Fitting a minibinder to the chemotaxis methyltransferase CheR

A protein surface that mixes exposed hydrophobic side chains with acidic ones poses a double problem: a binder has to cover the nonpolar groups while leaving the charges either paired or in water. The target here, the chemotaxis protein methyltransferase CheR from Burkholderiales, offers such a surface.

The target sequence, which may be one domain of the protein: MSKPKRILVADDNRDAADSLAVVLEICGHETCVAYDGQQAVELAEEFGPDIVILDINMPVMDGYEAARSLRHLAGERLVLVAVTGVPMSETREKAADSGFDVHFTKPVELRDLEDAMRVK

The starting binder, 65 residues long: SPSREERIEIIVRKAVELIKKRRAERGLSDEEYDKLIEEAVKWIAEMFDPSDIEEIAEDFKKYLQ

The predicted pose of the binder on its target:
Amino acid sequence: MSKPKRILVADDNRDAADSLAVVLEICGHETCVAYDGQQAVELAEEFGPDIVILDINMPVMDGYEAARSLRHLAGERLVLVAVTGVPMSETREKAADSGFDVHFTKPVELRDLEDAMRVK
Amino acid sequence: SPSREERIEIIVRKAVELIKKRRAERGLSDEEYDKLIEEAVKWIAEMFDPSDIEEIAEDFKKYLQ
């Protein structure tokens, strides 16, 4: 069993965000859920996550804007994971420029998320 | 040590508790609640074996009543 992490999940698809949070809690992690990028940034300050999993396409503040704010707030210790519904060729450079450490195309597998949590 | 069926039951019962708590906290509609259950079944099946998805779904129905 890996060390418990504090994980923020941000996705405007509420059932996707909530179900991932449930599964991560079953795995022994503590979770917090946001449904847009602005909410993700605000909750991250209060929650103090080790890992943030962001859907890039969110209303109010997109995942790239959210990632830049989160990187500024938390520095290098935070693991930022991008999840996107568009081809990686369209998002790779912009995700790296926004401070993401790892990115995936939907659908994402639990194993891949667990591996991403161990990046640092 | 617990059998595979016992491990599935333990995980599903925990998932049901967490899903019911989230419904209460978020005020989920019936549609949102059903979608959350459907997605949780898929995630839990990944933890065991995708071929277990029907058994996991049946266990959810049992404990959601």

One target helix carries Ser19 and the hydrophobic Leu20, Val22, Val23 and Ile26, along with the acidic Asp15, Asp18 and Glu25. Tyr35 and Glu109 lie in target loops, and Leu110 in another helix. The binder meets this site with its first two helices. All structures and changes in binding described here come from computation, not experiment. Each trial mutates the working design, meaning the best binder so far, and is compared with it.

1. The first trial combines L18F and R22E in helix 1 with E39A and I44V in helix 2. Leu18 rests on target Val22, Arg22 forms salt bridges with target Asp18 and Glu25, Glu39 meets target Ser19, and Ile44 grazes target Ile26. The set is predicted to weaken binding greatly and is dropped. No reliable pose emerges. A carboxylate placed between two acids is a likely cause, though the mutations cannot be judged separately.

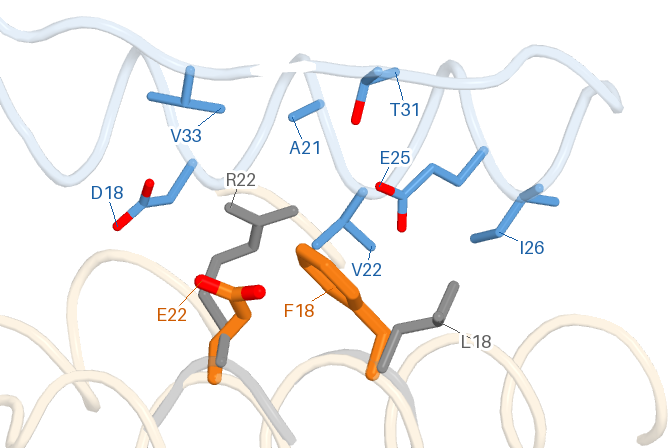
L18F and R22E overlaid on the earlier pose near target Asp18, Val22 and Glu25, with old side chains gray, new ones orange and target residues blue. Each close-up shows one of several predicted models, with close polar atoms joined by dashes; only those that persist from model to model count as bonds in the text.

2. R22Y, K35I, E39L and E46Y replace four charged residues. Besides the Arg22 and Glu39 contacts, these supply Lys35 against target Asp15 and a hydrogen bond from Glu46 to the backbone of target Leu110. Predicted binding weakens sharply. The variant has no dependable pose, perhaps because it gives up several polar interactions at once.

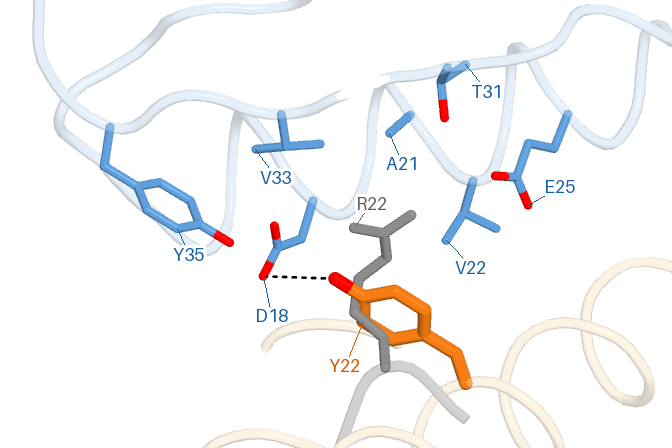
R22Y near target Asp18, Val22 and Glu25.

3. K14Q alters a helix 1 lysine that lies against target Ile26. This mutation is predicted to weaken binding greatly. No trustworthy pose results, and the original contact does not explain so large a loss.

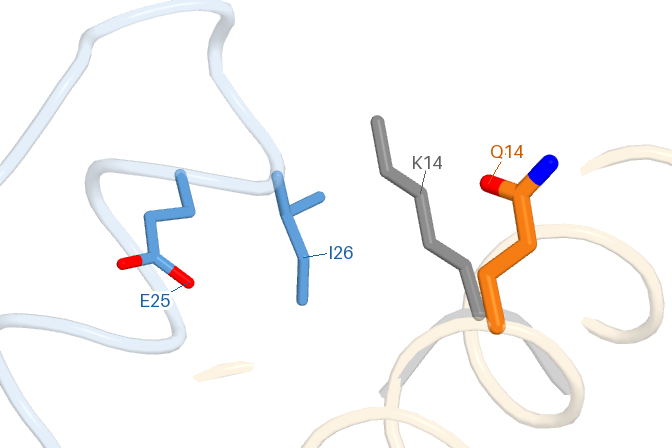
K14Q overlaid on the earlier pose, beside target Glu25 and Ile26.

4. R26M replaces the helix 1 arginine that leans on target Tyr35 and hydrogen-bonds to it. Binding is predicted to weaken, and the pose becomes uncertain. Methionine keeps a long side chain but presumably cannot replace the hydrogen bond.

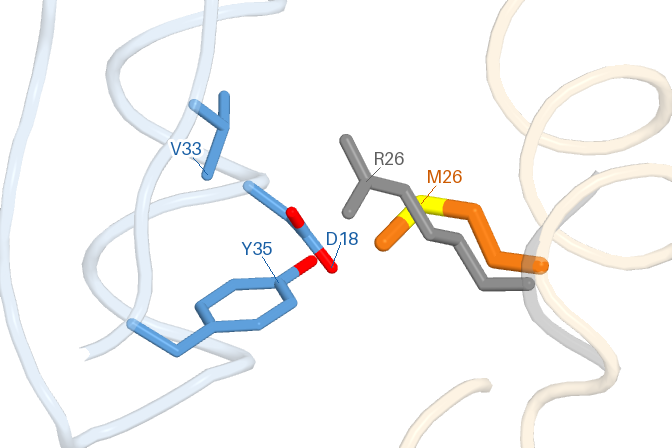
R26M overlaid on the earlier pose, near target Asp18 and Tyr35.

5. I11M changes another helix 1 residue in contact with target Ile26. The prediction is much weaker binding, without a settled pose. Both side chains are hydrophobic, so isoleucine's compact, branched shape may be what matters.

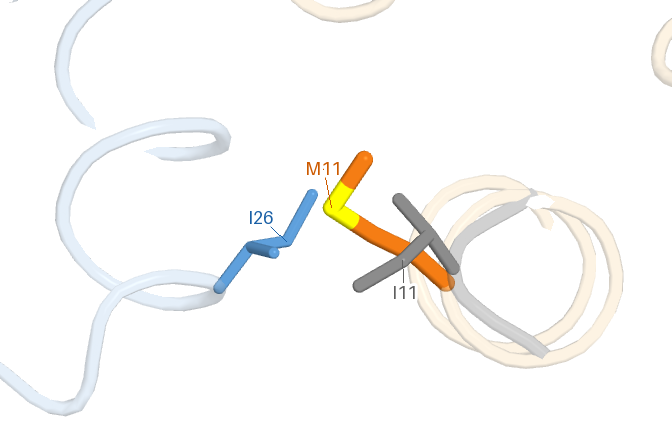
I11M overlaid on the earlier pose, beside target Ile26.

6. A40G removes a helix 2 methyl group that only brushes target Ser19. It is predicted to weaken binding, leaving the placement unclear. Glycine may loosen the helix here or leave a space unfilled.

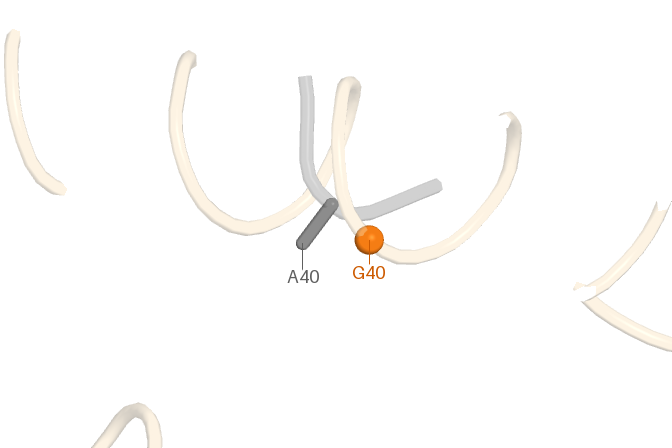
A40G, with no target residue close enough to be drawn.

7. E46L replaces the glutamate that hydrogen-bonds to the target's Leu110 backbone but sits near the like charge of target Glu109. Predicted binding weakens, and no reliable pose is found. Losing the hydrogen bond probably costs more than removing the repulsion gains.

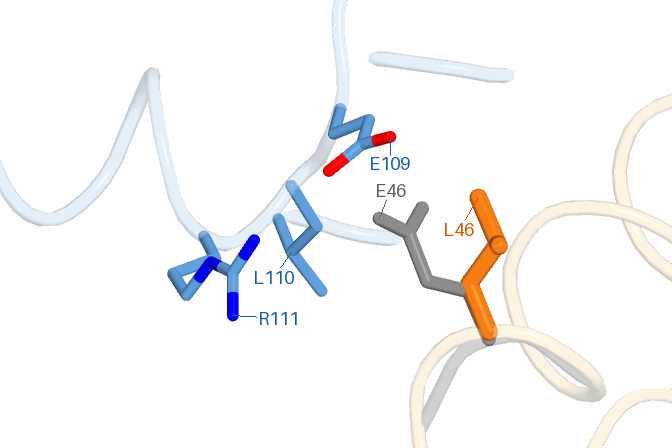
E46L overlaid on the earlier pose, near target Glu109 and Leu110.

8. R26D puts an aspartate in place of the arginine on target Tyr35. This too is predicted to weaken binding, with the pose in doubt. Neither methionine nor aspartate substitutes for arginine, suggesting a need for a long hydrogen-bond donor.

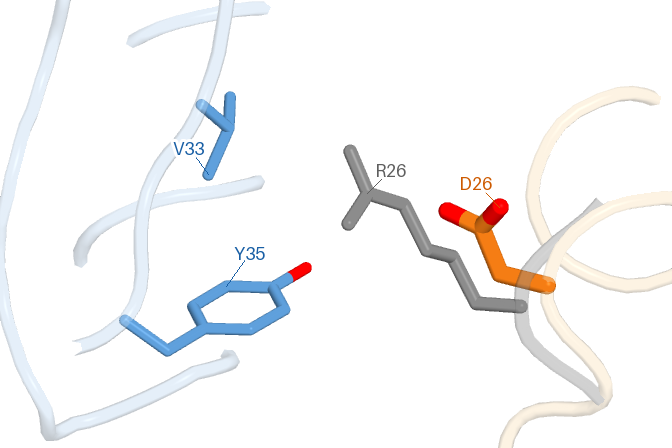
R26D overlaid on the earlier pose, near target Val33 and Tyr35.

9. K14Y, K35R, W43M and I44F come together. Trp43 spans target Ser19, Leu20, Val23, Val108 and Leu110, while the others adjoin target Ile26 or Asp15. The combination is predicted to weaken binding severely and yields no credible pose. Loss of the broad indole ring is a plausible cause, although it is not tested alone.

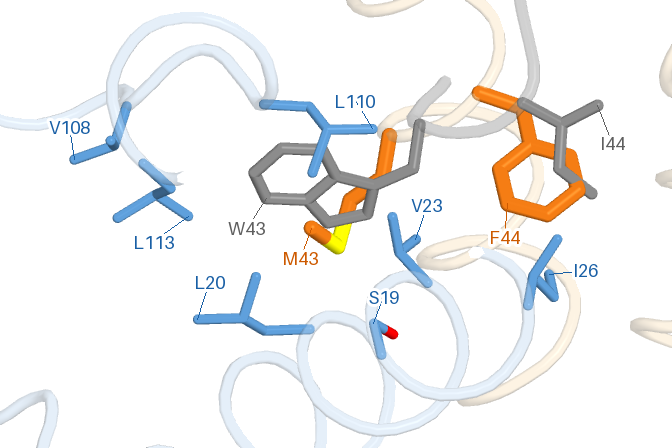
W43M and I44F near target Val23, Ile26 and Leu110.

10. The working design is still the starting sequence. A15G trims a helix 1 alanine that scarcely reaches target Ile26. The mutation is predicted to strengthen binding and is carried forward. Gly15 makes only glancing contact with target Val22 and Ile26. Removing the methyl group may let the helix settle closer, but these contacts do not establish that.

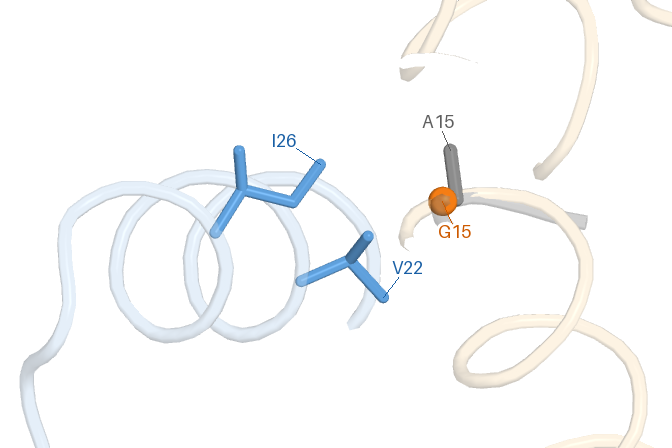
A15G beside target Val22 and Ile26.

11. The next set is L18P, R22S, L36M and E46L. Leu18 now lies on target Val22 and Glu25, Arg22 pairs with that glutamate, Leu36 covers target Asp18 and Ser19, and Glu46 retains its hydrogen bond. Predicted binding weakens greatly, so the set is discarded. Pro18 and Met36 keep their predecessors' partners, but Ser22 and Leu46 hardly reach the target, and binder Arg26 no longer rests on target Tyr35. Lost polar bonds and a proline within a helix could both contribute.

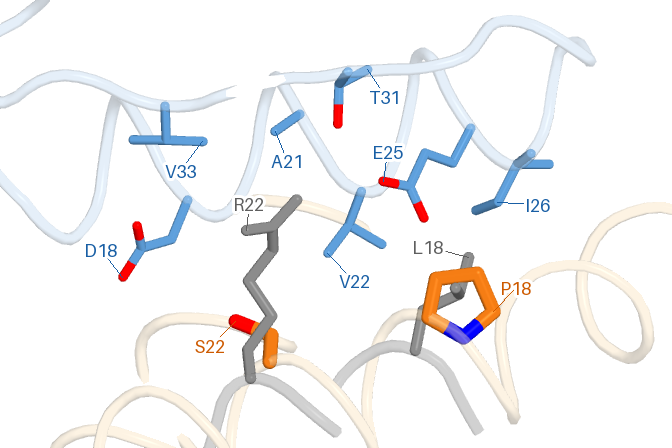
R22S and L18P near target Asp18, Val22 and Glu25.

12. L18S changes only the leucine lying across target Val22 and Glu25. A large weakening of binding is predicted, with no clear pose. Serine is probably too small and polar to cover the valine.

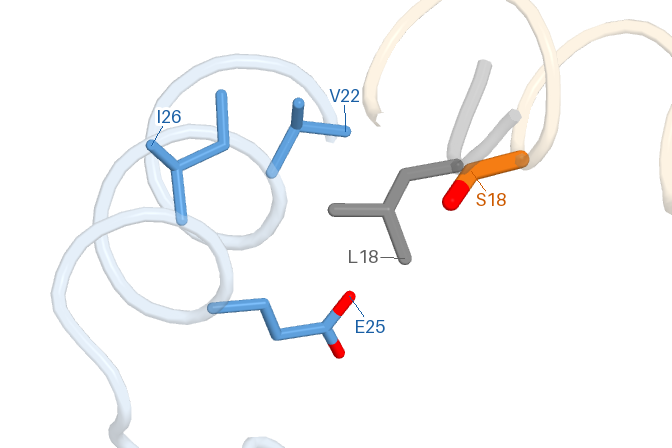
L18S overlaid on the earlier pose, near target Val22 and Glu25.

13. E46Q converts an acid to its amide. Glu46 contacts target Glu109 and Leu110, hydrogen-bonding to the latter's backbone. The mutation is predicted to strengthen binding greatly and joins the working design. Gln46 keeps the hydrogen bond, while binder Trp43 exchanges a contact with target Glu109 for one with Leu113. Comparison with trial 7 suggests why: leucine and glutamine both remove a negative charge near an acid, but only glutamine preserves the bond.

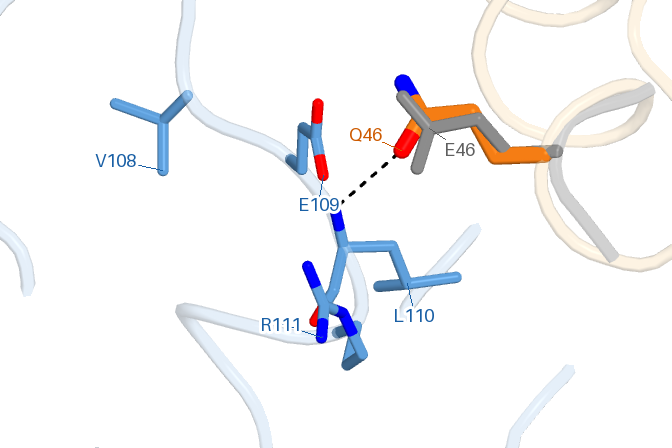
E46Q beside target Glu109 and Leu110.

14. This trial joins L18Q, L28I, I44F and M47I. Leu18, Ile44 and Met47 all touch target Ile26, whereas Leu28, in a binder loop, has no lasting contact. Binding is predicted to be far weaker, and the binder cannot be placed reliably. Reshaping several neighbors of Ile26 at once may spoil their fit.

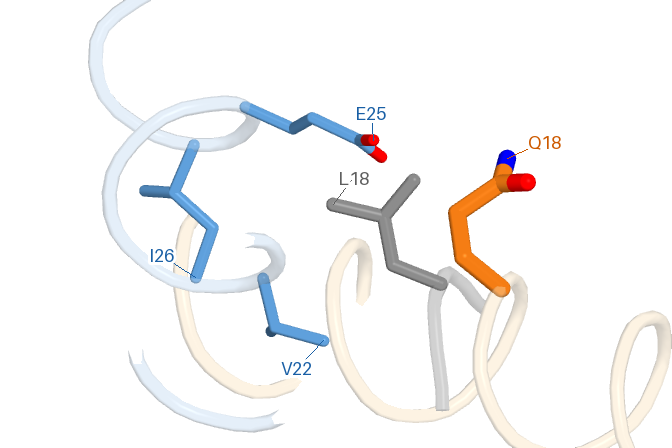
L18Q overlaid on the earlier pose, near target Val22, Glu25 and Ile26.

15. E39L replaces a glutamate that now only skims target Asp15 and Ser19. It is predicted to weaken binding markedly. Leu39 just grazes Ser19, so the contacts offer little explanation. The position may simply prefer a polar side chain.

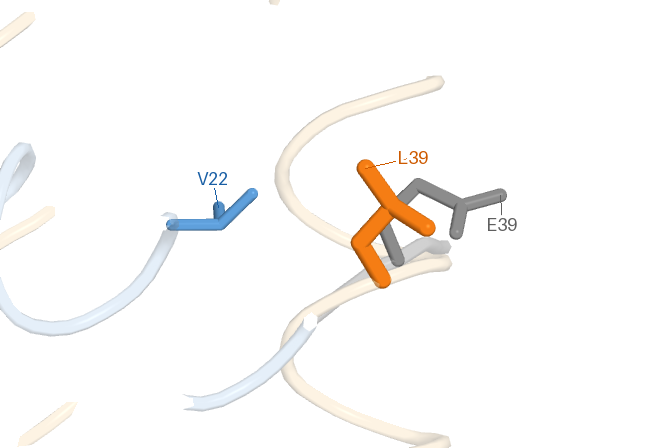
E39L near target Val22, with the old binder overlaid on the new pose.

16. I11T substitutes threonine for the isoleucine against target Ile26. Predicted binding falls steeply, and the pose is unresolved. Threonine is branched but smaller and polar, so together with trial 5 this suggests that both shape and hydrophobicity count.

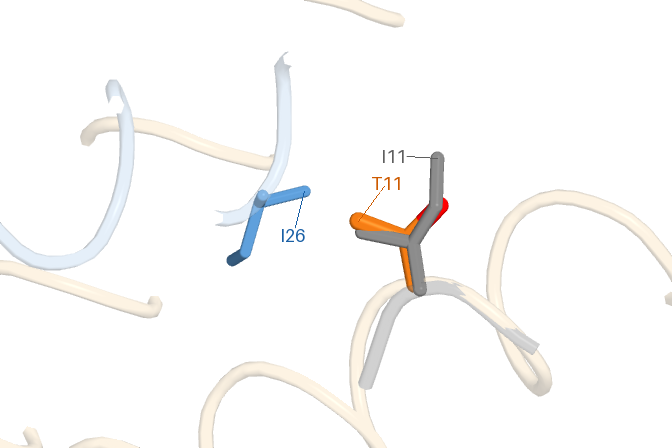
I11T overlaid on the earlier pose, beside target Ile26.

17. K14Q, I19V, E25R and A40V are made together. Lys14 contacts target Ile26, Ile19 contacts target Val22, Ala40 brushes target Ser19, and the binder's Glu25 has no steady partner. The set is predicted to strengthen binding, and all four are kept. Val40 sits against target Ser19 and Val22, Gln14 and Val19 touch their partners only lightly, and Arg25 remains unengaged. Valine may fill space at position 40, though no trial isolates it. K14Q was costly alone in trial 3, so its effect may depend on its surroundings or be outweighed here.

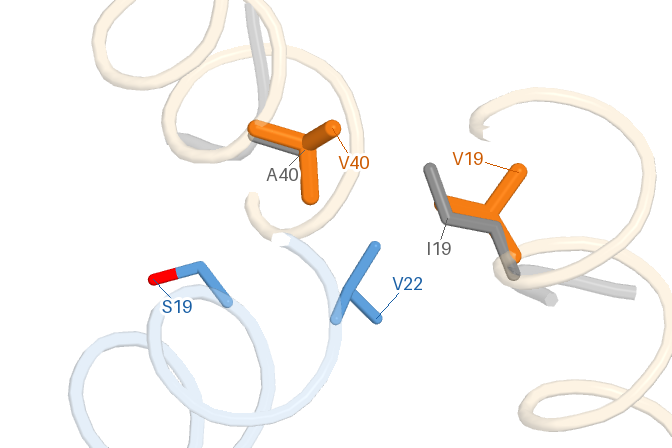
A40V and I19V beside target Ser19 and Val22.

18. V40R exchanges the valine on target Ser19 and Val22 for arginine. The mutation is predicted to weaken binding greatly and is not kept. No dependable pose remains, probably because a long, charged side chain cannot fit this space.

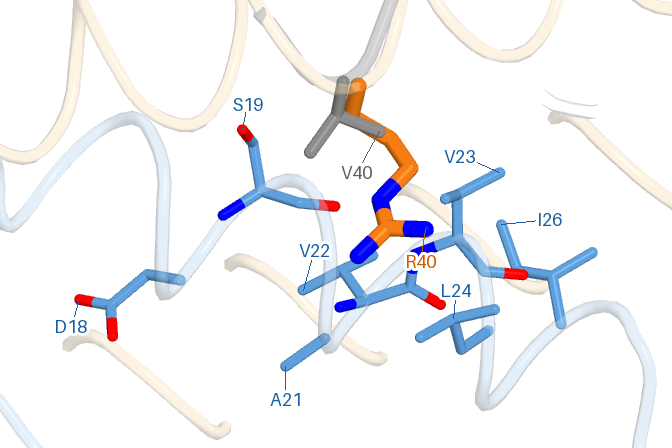
V40R overlaid on the earlier pose, near target Ser19, Val22 and Val23.

The best design is that of trial 17. It carries K14Q, A15G, I19V, E25R, A40V and E46Q, has a confidently modelled interface, and is predicted to bind far more strongly than the start.

Its sequence: SPSREERIEIIVRQGVELVKKRRARRGLSDEEYDKLIEEVVKWIAQMFDPSDIEEIAEDFKKYLQ

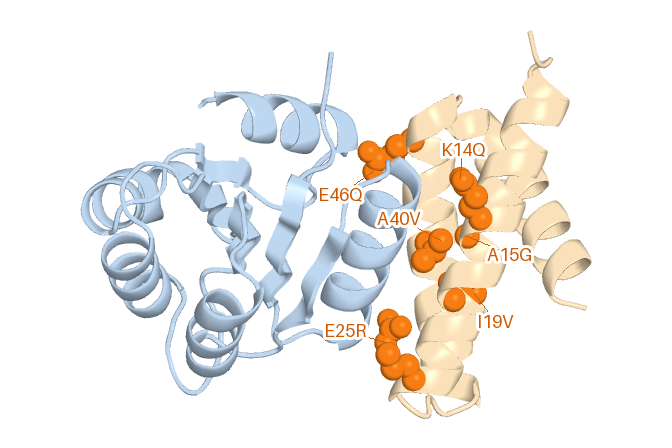
The final complex, with the target pale blue, the binder pale orange and side chains that differ from the start as orange spheres.

The predictions favor a binder that covers the target's hydrophobic residues with closely fitted side chains. Binder Ile11, Ile44 and Met47 surround target Ile26, Leu18 and Val40 cover target Val22, and Trp43 spans target Leu20, Val23 and Leu110 while hydrogen-bonding to Ser19. Glycine is preferred to alanine at binder position 15.

Around this core, they favor polar partners matched to the target. Arg22 bridges target Asp18 and Glu25, Arg26 engages target Asp18 and Tyr35, and neutral Gln46 bonds to the target's Leu110 backbone. Lys35 and Leu36 add packing against target Asp15, Asp18 and Ser19. The predictions argue against polar residues at binder positions 11 and 18, methionine at 11, loss of arginine at 26, leucine at 39 or 46, and glycine or arginine at 40. Replacing Arg22 or Trp43 also looks unfavorable, although that evidence comes only from combined mutations.